# Point mutations in a nanobody directed at GlcG

The nanobody (VHH) examined here covers a mostly helical, largely nonpolar surface of the GlcG protein from Alphaproteobacteria. An alanine-rich helix forms one part of this site. Phenylalanine, leucine and isoleucine side chains form another, alongside a few polar and charged residues.

Target sequence: MVALATATQIAQTAFTEGEKHGVTVMSVVVTDAGGHIRLAMRSDSQGIFGVDTATGKARTALGFNRTSLHLSKIFTDPCAVAAITAATGGAFVPLGGGVVVQQDGVTVGAAAVSGGLPDVDEAIIVAAVEAAGLTVLR

Starting nanobody: EVQLVESGGGLVQPGRSLTLSCAASGFTDGIIIDGWYRQAPGKQRELVAAIFQRLTYYADSVKGRFTISRDNAKNSIYLQMNSLRPEDTALYYCARFIFHEDGLIPVWGQGTQVTVSS

The two are predicted to dock like this:
């Protein structure tokens, strides 16, 4: 289980990494292994759905054991996307920026960024997770 | 190779019921998303109901009247259609989407016609 202190470190690092990529308006969400929010942070100026989108990315990554960017490249069939999105009540968000967080090969949670382009959001959260001494399930 | 075969369609009077069945054959390994879709003449195919694990979805037009279910032992997907209306007339398709080894494999049935008319 990712501890709150570690989740806070991930989120703070993600904002610092975001600045390097020119992404200053974003949300960061860190969940436990069950997909429940441990911490959410949203930029002052980001719209209210930023946390919802980041949460969806993290949970989507967790539900498929793949990055949400990878899933965005696989789930391209509109009928498939419609079915799973509908069945999950809008919880399926196959957009880049969400990752599974592991410690010693064990899933301890998920984390996501929402604010920039999908590749950039993923790069930000990967860097933040790794800076905290954890690994991303690839 | 996974194949889907629908059955149970037909001509019925308004207010009656039908059960559509979708028999899947072949090995099914991975994460499965199942759905029933319908297409009326001159209209786009629309999602009617979906099932993913224990979660289900129904289009507003059928909510409370239709029920999707899955029997894993029989490898079958069902759509119970109650209180049928003329606007339910369509070609009904079963679809299975299989996420396995970094791939998503769509499988579609041939469709079964449901006609609701006096």
């Amino acid at each position: 289980m990712v501890a709150l202190a570690t989740a806070t470190q991930i989120a703070q690092t993600a904002f610092t990494e975001g600045e390097k990529h020119g992404v200053t308006v974003m949300s960061v969400v860190v969940t436990d292994a069950g997909g429940h929010i441990r911490l959410a942070m949203r930029s002052d100026s980001q719209g209210i759905f930023g946390v919802d989108t980041a949460t969806g990315k993290a949970r989507t990554a967790l539900g498929f054991n793949r990055t949400s960017l990878h899933l965005s490249k696989i789930f391209t069939d509109p009928c498939a996307v419609a079915a799973i999105t509908a069945a999950t009540g809008g919880a399926f968000v196959p957009l880049g920026g969400g990752v599974v967080v592991q410690q010693d090969g064990v899933t301890v949670g998920a984390a996501a960024v929402s604010g920039g382009l999908p590749d950039v959001d993923e790069a930000i959260i990967v860097a933040a997770v790794e800076a905290a001494g954890l690994t991303v399930l690839r | 190779e996974v194949q889907l075969v629908e059955s149970g369609g037909g001509l019925v009077q308004p207010g009656r019921s039908l059960t559509l069945s979708c028999a899947a054959s072949g090995f099914t390994d991975g994460i499965i998303i199942d759905g029933w879709y319908r297409q009326a003449p001159g209209k786009q195919r629309e999602l009617v109901a979906a099932i993913f694990q224990r979660l289900t979805y129904y289009a507003d037009s059928v909510k409370g009247r239709f029920t999707i279910s899955r029997d894993n032992a029989k490898n079958s997907i069902y759509l119970q259609m109650n209180s049928l209306r003329p606007e339910d007339t369509a070609l009904y398709y079963c679809a299975r989407f299989i996420f396995h080894e970094d791939g998503l494999i769509p499988v579609w049935g041939q469709g079964t016609q449901v006609t609701v008319s006096s």

Residues are numbered sequentially along each chain, not by an antibody convention. All structures are computed, and every gain, loss or neutral result is likewise an estimate rather than a measurement.

Initially, the binder's CDR2 lies along target residues Ala83 to Thr88, CDR1 reaches Phe64, Ala83 and Ile84, and CDR3 meets residues between Phe64 and Ala80. The framework touches target Cys79 and Ala82. Each design carries one mutation and is compared with its parent, the best design up to that point.

## L104N

Leu104, in the binder's CDR3, rests against target Phe75 and is replaced by asparagine. The predicted effect is strongly negative, and the calculation cannot place the variant reliably on the target. Asparagine is close to leucine in size, so the likely problem is that a polar amide makes a poor partner for a phenyl ring.

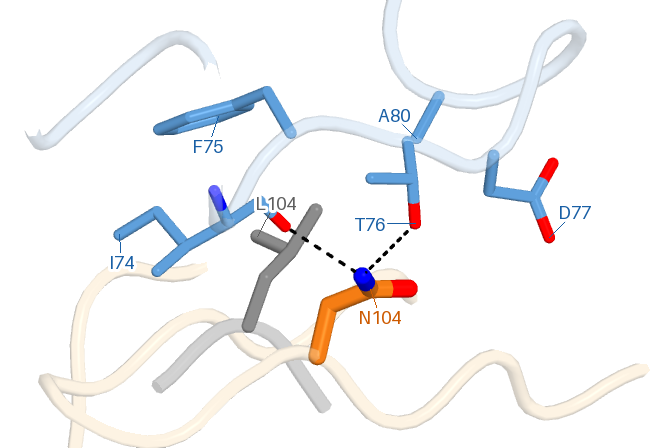
The L104N site, with the old side chain in gray, the new one in orange, and target Ile74, Phe75, Thr76, Asp77 and Ala80 in blue. In every panel, a dashed line is a polar contact in that particular model; the text counts only contacts that most of the models share.

## Y57T

In CDR2, Tyr57 covers target Ala86, and this design substitutes the smaller threonine. The mutation is predicted to be harmful, and the binding geometry becomes uncertain. Threonine retains a hydroxyl group but probably lacks the reach and breadth to cover the alanine.

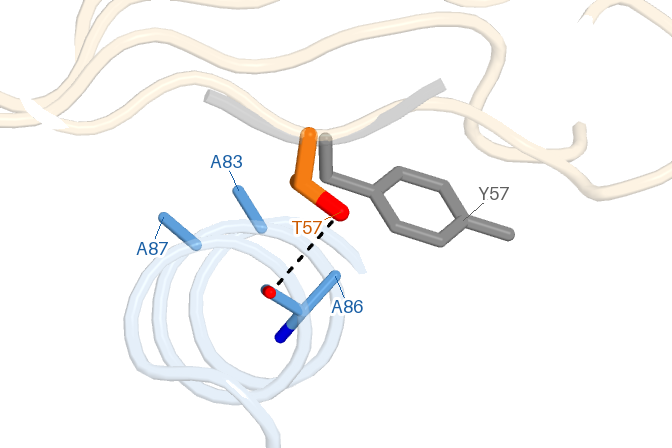
Y57T beside target Ala83, Ala86 and Ala87.

## Y57L

Leucine now takes the place of the same tyrosine over target Ala86. The calculation strongly disfavors this design and yields no dependable complex. Hydrophobicity alone appears insufficient, and both substitutions suggest a need for the flat ring. The contacts do not explain why leucine fares worse than threonine.

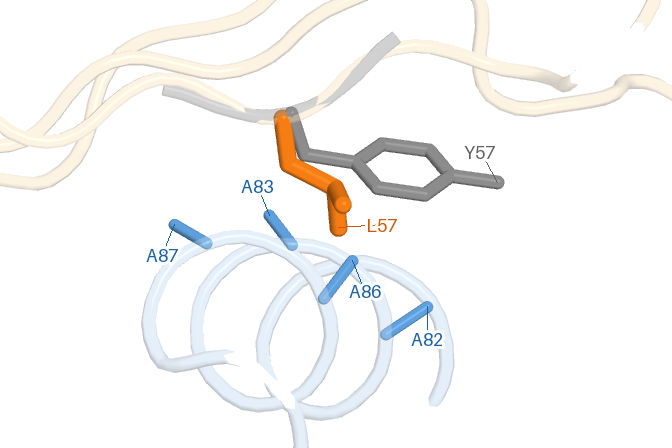
Y57L superimposed on the parent's pose, with target Ala82, Ala83, Ala86 and Ala87.

## F97V

Phe97 of CDR3, which sits against target Cys79 and Ala80, becomes valine. This is expected to reduce affinity substantially. No trustworthy binding mode emerges, but a short, branched side chain would plausibly leave a gap where the ring meets these small residues.

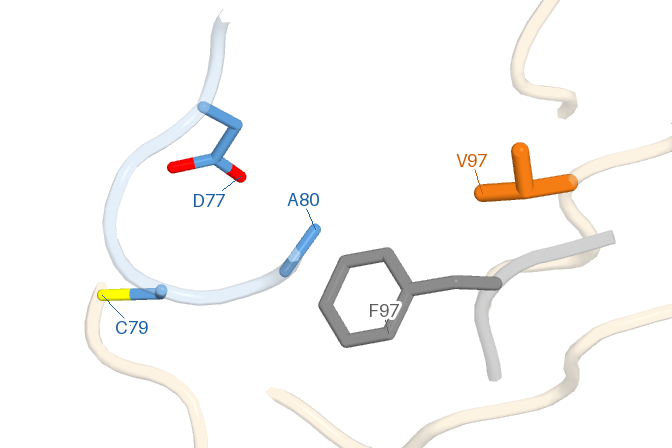
F97V with target Asp77, Cys79 and Ala80.

## G103A

Gly103 in CDR3 only grazes target Ile74, and mutation to alanine adds a methyl group. The predicted effect is strongly positive, and this design becomes the parent. Ala103 is still at the margin of Ile74, so direct contacts do not account for the gain. One possibility is that alanine restricts the backbone and steadies the loop between binder residues Asp102 and Leu104, both of which engage the target.

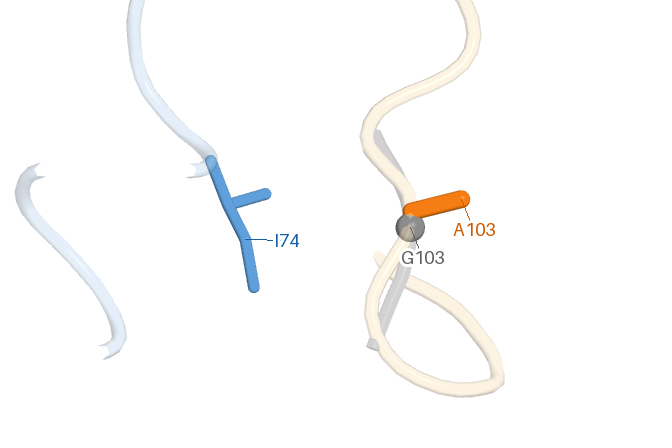
G103A next to target Ile74.

## I33F

Ile33 of CDR1 fits against target Ala83 and Ile84 and is enlarged to phenylalanine. The change is predicted to be very harmful. The ring keeps Ile84 and reaches target Phe64 but leaves Ala83. Although binder Asp102 adds packing against target Arg66, binder Phe52 separates from Ile84 and Thr88, and binder Leu55 also loses Thr88. The extra bulk seems to push CDR2 away from the helix.

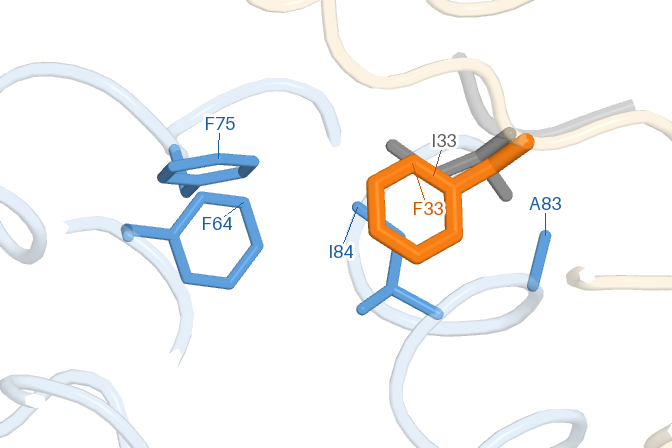
I33F among target Phe64, Phe75, Ala83 and Ile84.

## F52H

Histidine replaces Phe52, a CDR2 residue in contact with target Ile84 and Thr88. The calculation disfavors the exchange. His52 still meets Ile84 but no longer reaches Thr88, suggesting that a smaller, more polar ring covers this part of the helix less well.

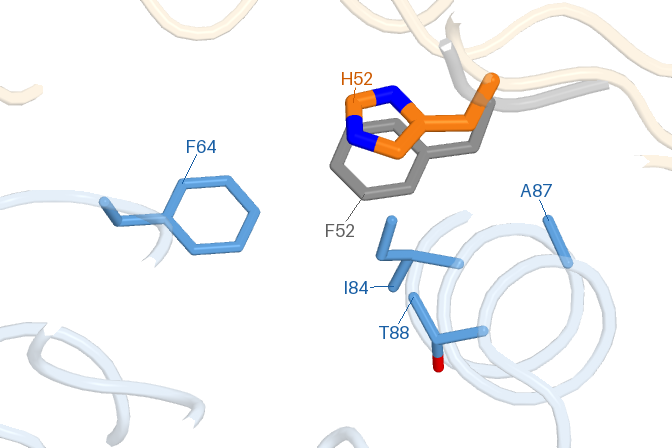
F52H with target Phe64, Ile84, Ala87 and Thr88.

## F97K

This design puts lysine in place of the CDR3 ring that lies on target Cys79 and Ala80. A large reduction in affinity is expected, and the binder's placement is unresolved. Lysine is long enough to reach the target, but it lacks a flat face and would probably bury a charge against nonpolar residues. Nearby target Asp77 does not appear to compensate.

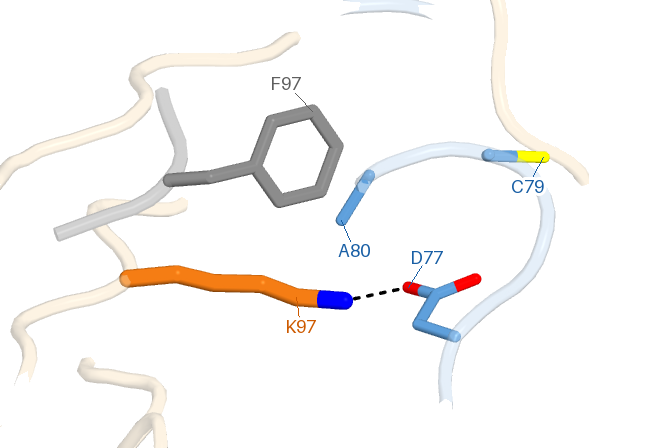
F97K near target Asp77, Cys79 and Ala80.

## T56M

Thr56 in CDR2 makes only glancing contact with target Ala87 and is changed to methionine. The mutation is predicted to be harmless but offers no advantage, so the parent is retained. Met56 remains just as peripheral, and its longer nonpolar chain apparently finds nothing further to cover.

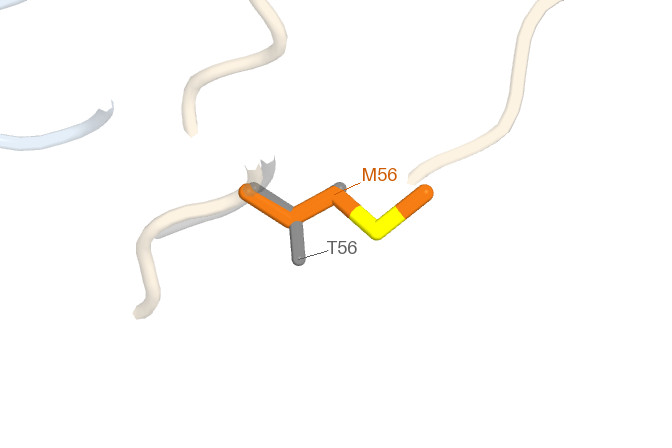
T56M, with no target residue close enough to be drawn.

## A50I

Ala50 of CDR2 faces target Ala83 and is replaced by the bulkier isoleucine. The predicted effect is large and negative. Ile50 touches both Ala83 and Ala87 of the target, while binder Phe52 gains Ala87 and binder Phe99 gains target Arg66. However, binder Ile33 loses Ala83, and Phe52 loses target Ile84. The larger side chain probably disturbs a close fit, and the added contacts do not make up for it.

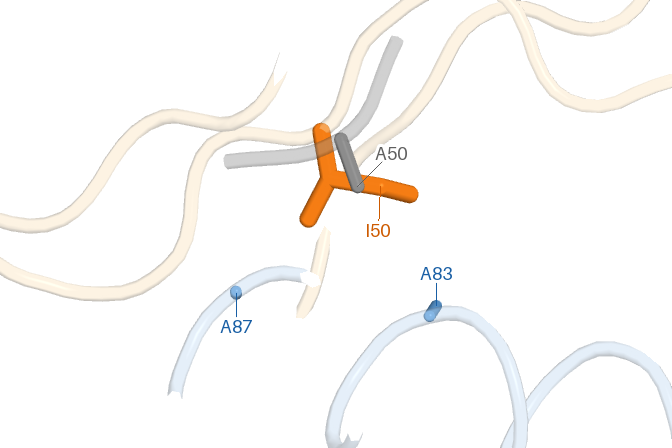
A50I alongside target Ala83 and Ala87.

## T56E

Glutamate introduces a negative charge at CDR2 position 56, where threonine brushes target Ala87. The calculation is essentially indifferent, and the mutation is not carried forward. Glu56 likewise only skims Ala87. Tolerance of both methionine and glutamate suggests that this side chain points mainly into solvent.

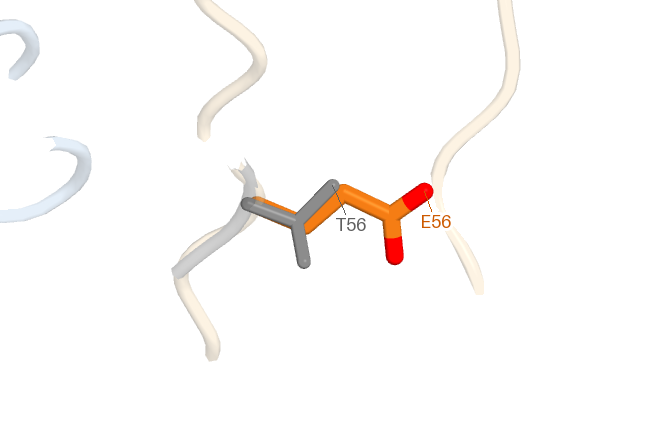
T56E, with no target residue within drawing range.

## A50Y

The CDR2 alanine opposite target Ala83 is here mutated to tyrosine. This design is heavily disfavored by the calculation, which finds no convincing arrangement of the two proteins. As with isoleucine, the simplest reading is that the helix approaches too closely to admit much more than a methyl group.

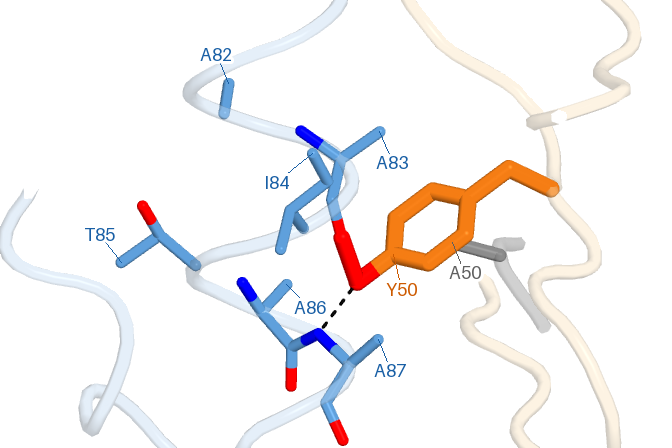
A50Y with target Ala82, Ala83, Ile84, Thr85, Ala86 and Ala87.

## D102G

Asp102 in CDR3 forms a salt bridge with target Arg66, and it both hydrogen-bonds to and rests against target His70. Replacing it with glycine is expected to reduce affinity sharply. The modelled complex is too uncertain to interpret. Glycine cannot supply these side-chain interactions and may also loosen the loop, and this design does not separate those effects.

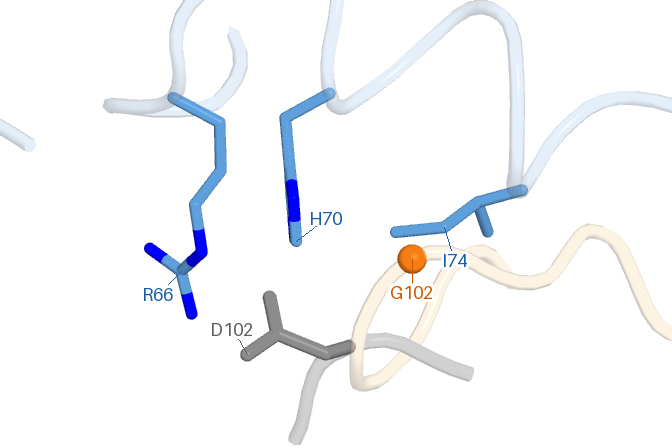
D102G superimposed on the parent's pose, with target Arg66, His70 and Ile74.

## F99W

Phe99 of CDR3 nestles among target Phe64, Leu71, Ile74 and Phe75 and is exchanged for tryptophan. The mutation is predicted to be highly harmful, leaving no well-defined bound position. Although tryptophan is also aromatic, its fused rings are probably too large for this hydrophobic cluster.

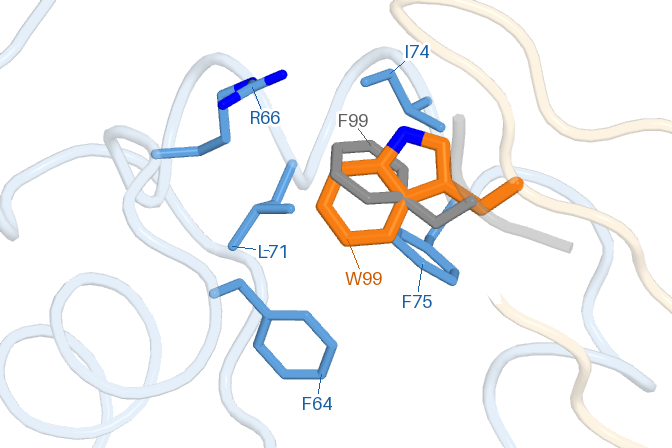
F99W among target Phe64, Arg66, Leu71, Ile74 and Phe75.

## F97W

Tryptophan is next placed at CDR3 position 97, where phenylalanine contacts target Cys79 and Ala80. The predicted effect is negative, though less so than for valine or lysine. Trp97 preserves those contacts and extends to target Asp77. An aromatic face thus seems to retain part of the fit, while the larger ring may crowd the site or shield the aspartate from water.

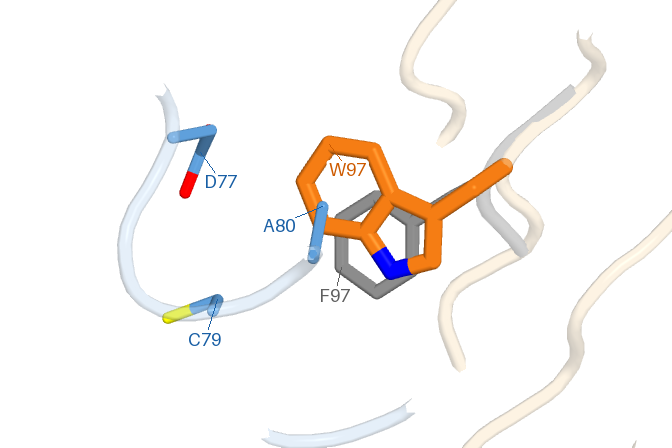
F97W beside target Asp77, Cys79 and Ala80.

## L104I

Leu104, the CDR3 residue lying against target Phe75, is changed to its isomer isoleucine. Affinity is expected to fall. Ile104 keeps Phe75 and also touches target Ile74, so the contacts alone do not explain the loss. Nonpolar character probably makes it less damaging than asparagine, but branching next to the backbone may suit the loop less well than leucine's shape.

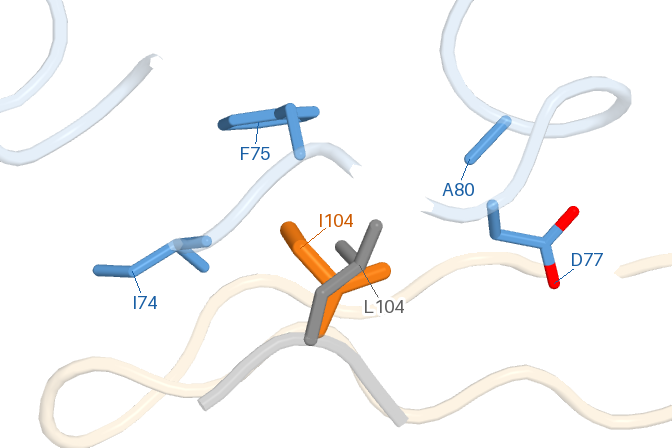
L104I with target Ile74, Phe75, Asp77 and Ala80.

## P106S

Pro106 in CDR3 is in marginal contact with target Asp77 and becomes serine. The mutation is predicted to be helpful and joins G103A in a new parent. Ser106 forms a hydrogen bond to Asp77, and binder Phe97 now also reaches target Ala83. The gain plausibly comes from giving the aspartate a hydrogen-bond donor, which proline lacks, perhaps aided by a small adjustment of the loop.

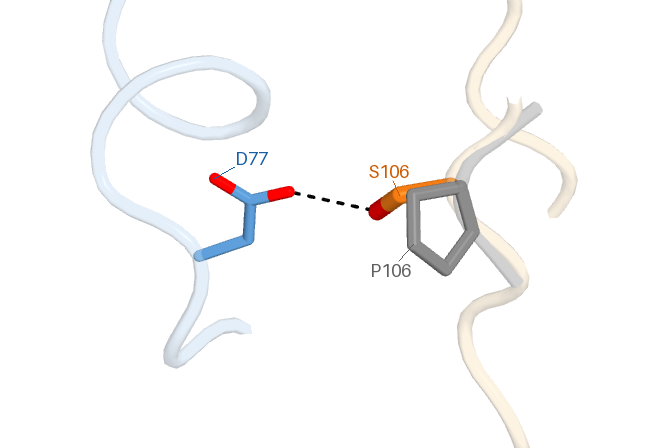
P106S next to target Asp77.

## F97T

In this parent, Phe97 of CDR3 spans target Cys79, Ala80 and Ala83. Its replacement by threonine is strongly disfavored by the calculation. Thr97 retains only Ala80, which supports the inference from valine that a short side chain cannot fill the space occupied by the ring.

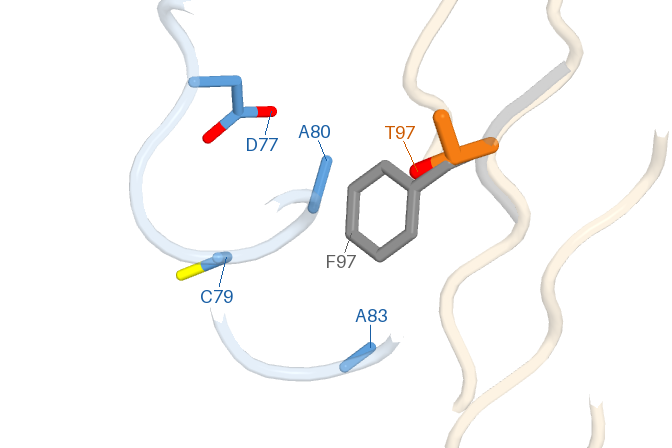
F97T with target Asp77, Cys79, Ala80 and Ala83.

## The G103A/P106S design

The best design overall carries G103A and P106S. The calculation favors it by a wide margin over the starting nanobody, although its interface is predicted with only moderate confidence.

Final sequence: EVQLVESGGGLVQPGRSLTLSCAASGFTDGIIIDGWYRQAPGKQRELVAAIFQRLTYYADSVKGRFTISRDNAKNSIYLQMNSLRPEDTALYYCARFIFHEDALISVWGQGTQVTVSS

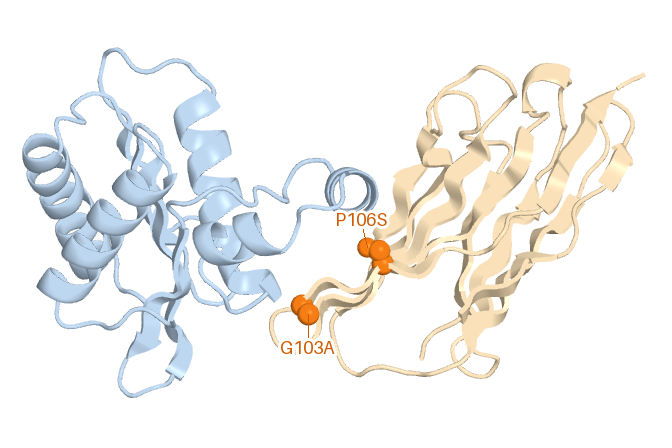
The whole final complex, with the target in pale blue, the binder in pale orange, and the side chains changed by G103A and P106S as orange spheres.

## What the predictions favor at this site

The predictions favor closely fitted nonpolar side chains over most of this surface. In CDR3, that means phenylalanine at position 99 for the cluster of target Phe64, Leu71, Ile74 and Phe75, phenylalanine at 97 over target Cys79, Ala80 and Ala83, and leucine at 104 against target Phe75. Along the target helix from Ala83 to Thr88, the preferred binder residues are isoleucine at 33, a small alanine at 50, phenylalanine at 52 and tyrosine at 57. Binder Ile31, Tyr37, Leu55 and Trp108 also contact the target, with Tyr37 hydrogen-bonding to the backbone of target Cys79, but no design tests them.

Polar residues are favored where the target offers a partner: binder Asp102 for Arg66 and His70, and binder Ser106 for Asp77. Alanine is much preferred to glycine at binder position 103, possibly for loop stability, while position 56 accepts methionine or glutamate with little predicted change.

The calculations argue against adding bulk at binder positions 33, 50, 97 and 99, removing the rings at 57 and 97, or giving up the aspartate at 102. They also disfavor the polar replacements tried at 52, 97 and 104. Reaching additional target residues is not enough on this surface, where side-chain size and shape appear to matter as much as hydrophobicity.